# A minibinder against a Flavobacteriaceae NlpC/P60 protein

Our target was an NlpC/P60 family protein from Flavobacteriaceae: MRLFAFILLLCFCLSSCKSKSNVVTKKHRSTKTVANNRTSPSADTPKNIANIIDYAKTFEGTRYKYGGTTKRGMDCSGLIYTTFQKENIYMPRTTDGLSKEGDWVDVNDVKEGDLLFFATSKNSRSVNHVGIVTATRPGFVEFIHSSSSRGVMRSTLSERYWYLAYVQARRVL

Our starting point was this minibinder of 75 residues: DEERERRLEFLVRKLEGLVEALEEGGDAEVREAARRFLAFAPEQVAEEAGDSERVRELRRAMRALREAYREVVSQ

Computed backbone of the complex, before any changes:
Amino acid sequence: MRLFAFILLLCFCLSSCKSKSNVVTKKHRSTKTVANNRTSPSADTPKNIANIIDYAKTFEGTRYKYGGTTKRGMDCSGLIYTTFQKENIYMPRTTDGLSKEGDWVDVNDVKEGDLLFFATSKNSRSVNHVGIVTATRPGFVEFIHSSSSRGVMRSTLSERYWYLAYVQARRVL
Amino acid sequence: DEERERRLEFLVRKLEGLVEALEEGGDAEVREAARRFLAFAPEQVAEEAGDSERVRELRRAMRALREAYREVVSQ
């Protein structure tokens, strides 16, 4: 995968915001330590996001249909629109409109619920495909989307087609 | 503003990566991706009025991509 060069991982991780909630015990192994008591309270996905993802998964297998928003057929932005609306979050109906919502997120920082945007048409002057991140771990990003050829399905950014088509990520929630 | 700069910088790096992939023997997937970005990138520049330096860098990357693509396709 060297072909795609790596993303400069800069590791600006000087970042670590030292968290010290040592609910844990007392100062001991902590000595080296600081390290081992990191109970991440945080990795939890917010409830709205979890609900959106769970609802999106109920559409897996739904065929693609331009303009569609139901189990009888969905297009890519229709999946986003419908699933966010169920949580009372209004989103633009078009992929281009969606691509301007929220905050830009570096691909290395994406989290569940973020939107991924792609350029998949050779004549499109704007992004024209969108999906919802459903799971992440180091080096792994899974998203659910309504593919024009396969309907609603999950794919990953490690798939070369999606890696090559990737344009940006947005965080709305 | 800072977000816009990061987004444009990512796009420039993306175009440069496609150029490199084409020069290394761009297969069908790389050629298809290059073609899509050749259609996509100019409109991003048109939407981003303003700083001429970023626009120039993006225009250079687009020109390089077009040239690399033409070389691979026309043999």
């Amino acid at each position: 995968m060297r072909l795609f060069a790596f993303i400069l991982l800069l590791c600006f991780c000087l970042s670590s915001c030292k968290s010290k909630s040592n609910v844990v015990t007392k100062k001991h192994r902590s000595t080296k330590t600081v390290a081992n008591n990191r109970t991440s309270p945080s990795a939890d996905t917010p409830k709205n996001i979890a609900n959106i993802i769970d609802y999106a998964k109920t559409f897996e297998g739904t065929r693609y249909k331009y303009g569609g928003t139901t189990k009888r057929g969905m297009d890519c932005s229709g999946l986003i629109y419908t699933t966010f609306q169920k949580e009372n979050i209004y989103m633009p109906r078009t992929t281009d409109g969606l691509s301007k919502e929220g905050d830009w997120v570096d691909v290395n920082d994406v989290k569940e619920g973020d939107l991924l945007f792609f350029a998949t048409s050779k004549n499109s002057r704007s992004v024209n495909h969108v999906g919802i991140v459903t799971a992440t771990r180091p080096g792994f990003v899974e998203f659910i989307h309504s593919s024009s050829s396969r309907g609603v399905m999950r794919s990953t950014l490690s798939e070369r087609y999606w890696y090559l088509a990737y344009v940006q990520a947005r965080r709305v929630l | 503003d800072e977000e816009r700069e990061r987004r444009l910088e990512f796009l420039v790096r993306k175009l440069e990566g496609l150029v490199e992939a084409l020069e290394e023997g761009g297969d069908a997937e790389v050629r298809e991706a290059a073609r899509r970005f050749l259609a996509f990138a100019p409109e991003q520049v048109a939407e981003e009025a303003g700083d001429s330096e970023r626009v120039r860098e993006l225009r250079r990357a687009m020109r390089a991509l077009r040239e690399a693509y033409r070389e691979v396709v026309s043999q």

Let's walk across the site. The binder's first helix ran past target W104 and R170 to the backbone around Y163 to Y166. Its second helix lay against target R160, a hydrophobic patch including A119, L164 and V167, and a loop from T120 to V127.

Every structure and outcome here was computed, and none was measured. Each variant made one swap in the binder and was compared with the parent, meaning the best design up to that point.

## Along the first helix

With L18W, the complex was predicted to form far less readily. The leucine had only grazed target L164, and the variant had no reliable placement on the target. Tryptophan may have been too bulky for the space.

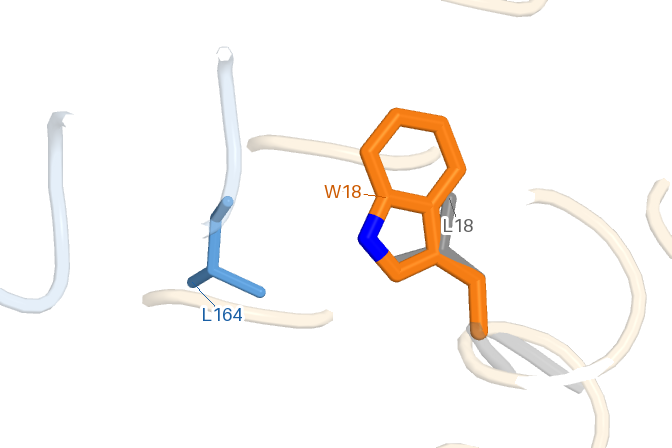
L18W near target L164, with the old side chain in gray, the new one in orange and the target in blue. Here and below, any dashes link polar atoms that lie close in one sampled model; some don't hold up in repeat predictions, and the text doesn't count them.

E24V, farther along the helix, was predicted to make a far worse binder. The glutamate had no consistent partner on the target, yet with valine the docking became uncertain. The contacts did not explain this.

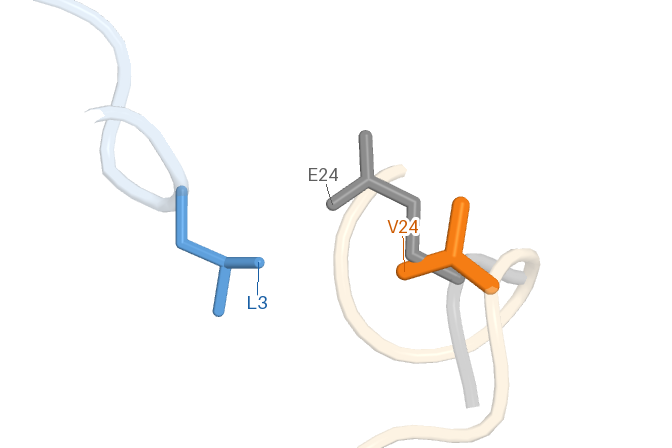
E24V, shown with target L3.

## The second helix and the target loop

The F40Y variant's affinity was estimated to be higher than the parent's, and it became the new parent. Phenylalanine had rested against target S126, V127 and V167, and tyrosine kept those neighbors while the binder shifted. A ring tipped with a hydroxyl may suit this border between hydrophobic side chains and a polar loop, although no new hydrogen bond appeared to account for the gain.

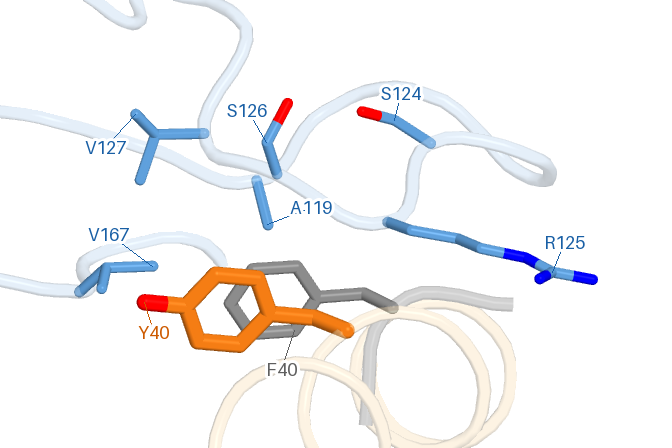
F40Y among target A119, S124 to V127, and V167.

With R36N, a turn earlier, the binder's modelled hold loosened sharply. Arginine had stretched along target T120, S121 and K122, whereas asparagine yielded no convincing complex. It was probably too short to cover that stretch of loop.

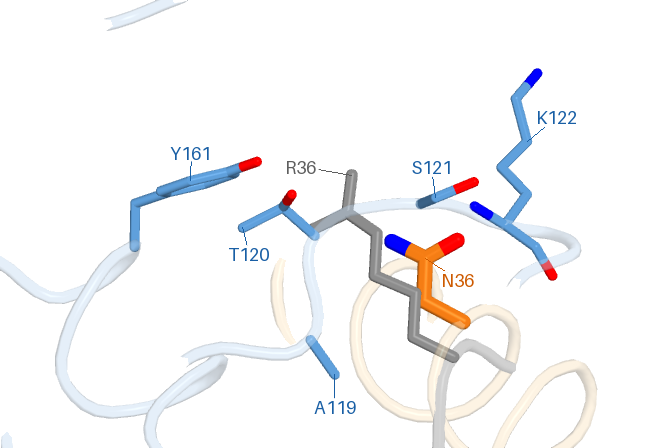
R36N with target A119 to K122 and Y161.

Y40E was expected to bind far more loosely than the parent. It removed the ring that met target S126, V127 and V167, and the binder's position became unclear. A charge beside two valines was probably a poor substitute for an aromatic surface.

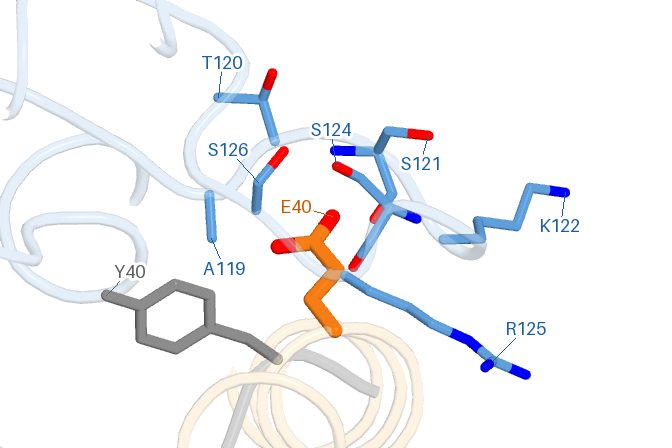
Y40E with target A119 to K122 and S124 to S126.

## Across the face of both helices

For predicted binding, K14Q in the first helix was strongly detrimental. Lysine had leaned on target L164 and hydrogen bonded to the backbone of Y163, L164 and Y166. Glutamine gave no dependable arrangement, perhaps because its shorter, neutral side chain could not gather backbone carbonyls as an ammonium group can.

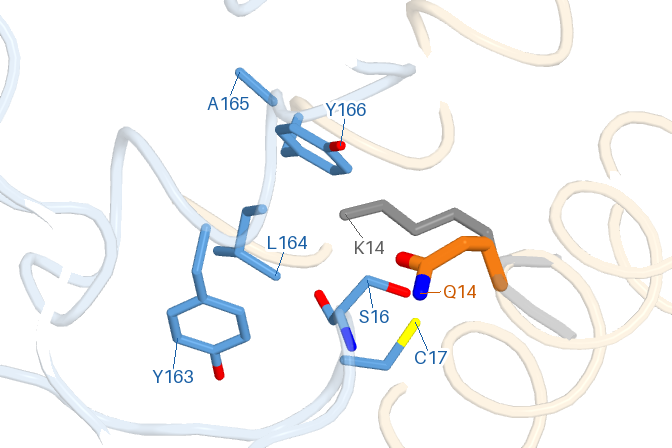
K14Q with target S16, C17 and Y163 to Y166.

When the binder took R6E, early in the same helix, its complex was predicted to form much less readily. Arginine had lain against target W104, and the glutamate variant could not be placed with confidence. An electron-rich aromatic face generally favors a cation over an anion, which may explain the loss.

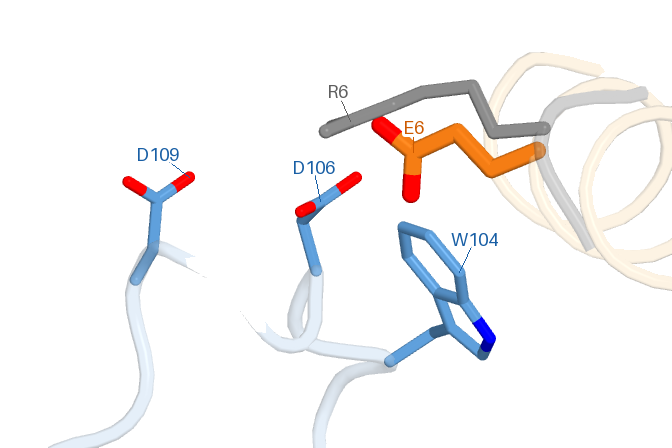
R6E with target W104, D106 and D109.

A39I, on the second helix, came out as a far worse binder in the prediction. Alanine had just brushed target K122, S124 and R125, while isoleucine left the binding mode unresolved. Its branched side chain may have crowded the loop.

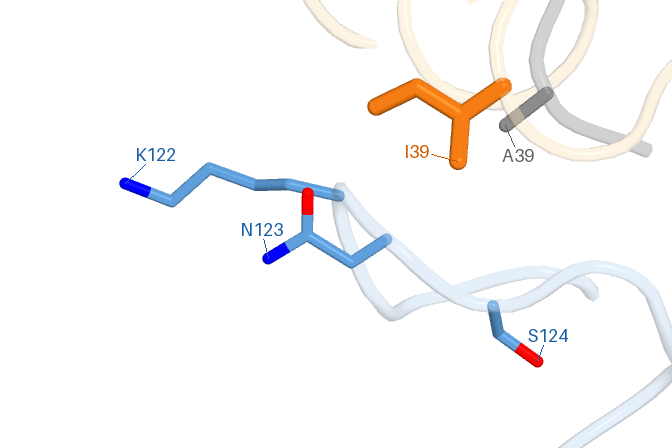
A39I beside target K122, N123 and S124.

## The charged edges

The E3Q variant's estimated affinity fell far below the parent's. At the start of the first helix, glutamate had touched target W104 and formed a salt bridge with R170, despite the like charge of D103 nearby. Glutamine produced no trustworthy docking. Since the two side chains are similar in size, the charge was probably what mattered.

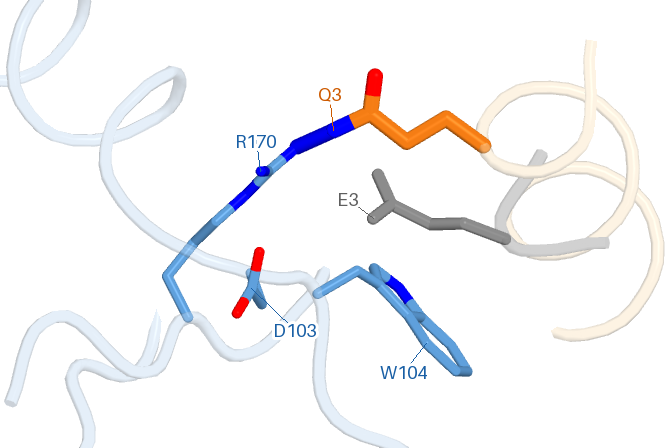
E3Q with target D103, W104 and R170.

With E43Q, on the second helix, the predicted hold weakened greatly. Glutamate had rested on target R125 and made a salt bridge with it. Glutamine only skimmed that arginine, and the binder moved. This suggested that the position benefited from a charge pair, which a neutral amide could not supply.

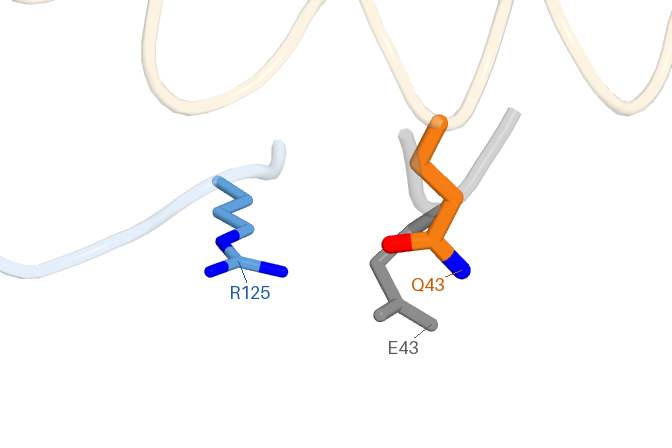
E43Q beside target R125.

## Around target R160 and L164

V30K was computed to bind much more loosely than the parent. This valine, early in the second helix, had made glancing contact with target R160 and L164. Lysine left no clear bound position, possibly because it brought a positive charge toward R160 or disturbed the binder's own packing.

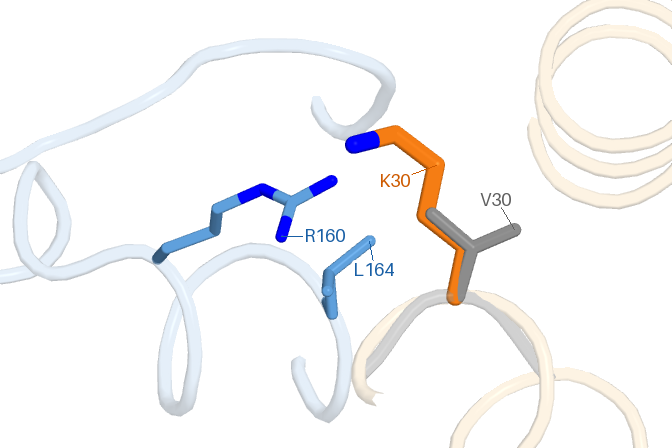
V30K with target R160 and L164.

A33M, one turn along, was highly detrimental to modelled binding. Alanine had sat directly against target L164, and with methionine no reliable complex emerged. The surfaces probably approached too closely there for a long side chain, even a hydrophobic one.

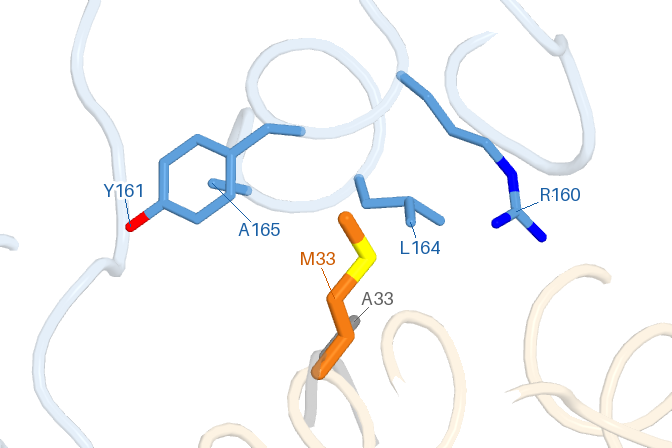
A33M among target R160, Y161, L164 and A165.

## The periphery and the loop-facing side

With E24Y, back on the first helix, the complex was expected to form far less readily. Glutamate had no lasting target contact to lose, but tyrosine, like valine before it, left the docking in doubt. Glutamate might have supported the binder's own helix, though the contacts offered no explanation.

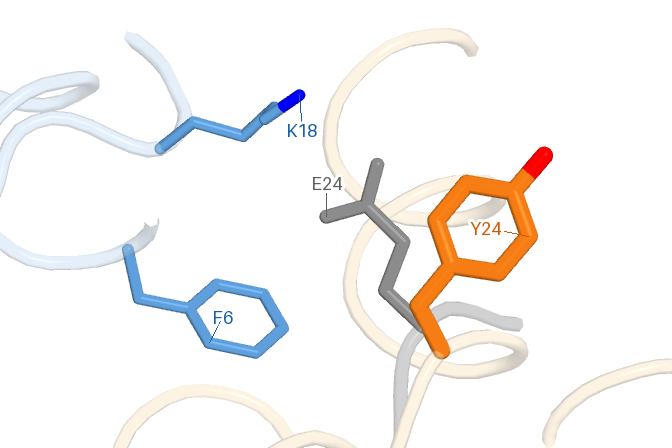
E24Y, shown with target F6 and K18.

Y40Q, on the second helix, made a much poorer predicted binder. Where tyrosine had nestled against target S126, V127 and V167, glutamine gave no well-defined fit. Both neutral glutamine and charged glutamate had now fared badly here, pointing to the missing ring as the likely common cause.

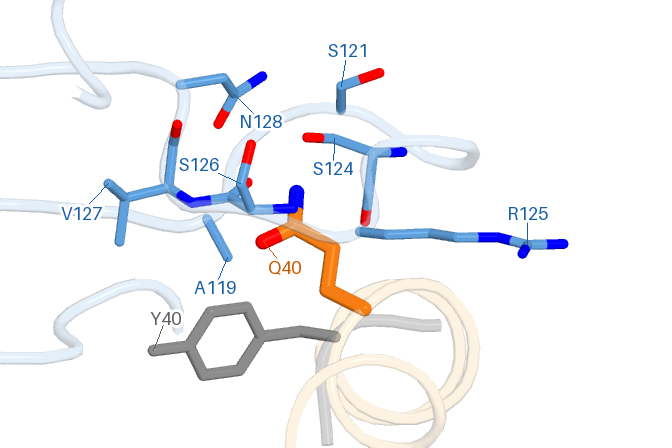
Y40Q with target A119, S121 and S124 to N128.

The E43R variant's affinity was estimated to be far higher than the parent's, and the swap was kept. Glutamate had paired with target R125. Arginine gave up that salt bridge but still lay against R125, and formed a new bridge with target D96, despite the positive K100 close by. The binder shifted, and its F37 regained contact with target A119.

So both charged residues tried here found a partner, while glutamine found none. Arginine's reach to D96, together with the adjusted packing, plausibly gave it the advantage. Judging from R125 alone, we would have expected only repulsion.

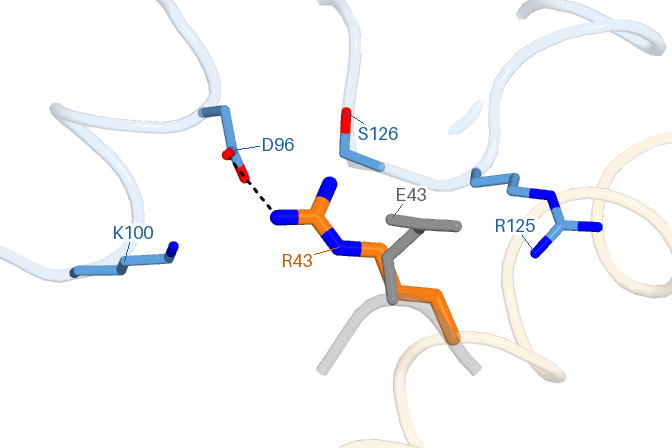
E43R with target D96, K100, R125 and S126.

## The whole interface

The best design carried F40Y and E43R: DEERERRLEFLVRKLEGLVEALEEGGDAEVREAARRFLAYAPRQVAEEAGDSERVRELRRAMRALREAYREVVSQ

It was predicted to bind far better than the start, with a confidently modelled interface.

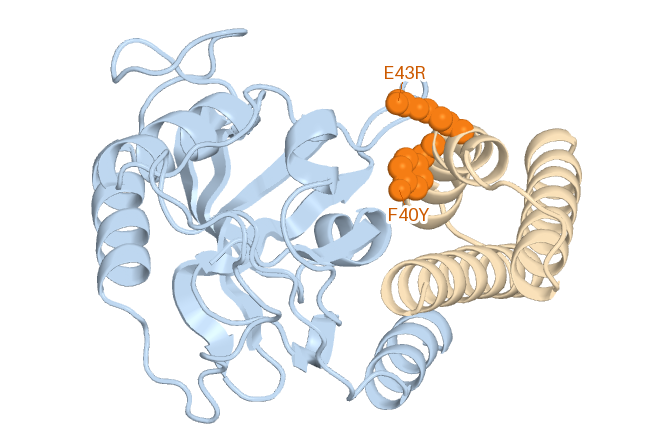
The final complex, with the target in pale blue, the binder in pale orange, and the F40Y and E43R side chains as orange spheres.

What, then, did this target want? On the binder's first helix, the predictions favored an acid at position 3 for target R170, arginine at 6 against target W104, and lysine at 14 for the target backbone around L164. On the second, they favored a long arginine at 36 along the target loop, an aromatic ring at 40, preferably tyrosine, against target V127 and V167, and arginine at 43 reaching target D96. Binder F10 and F37 added hydrophobic packing, and binder D27 and E29 paired with target R160, but none of these was varied.

The predictions argued against the bulkier side chains tried at binder positions 18, 30, 33 and 39, against neutral amides at 3, 14, 36 and 43, and against an acid at 6 or losing the ring at 40. They also favored keeping binder E24, a reminder that a residue with no steady target contact was not necessarily free to change.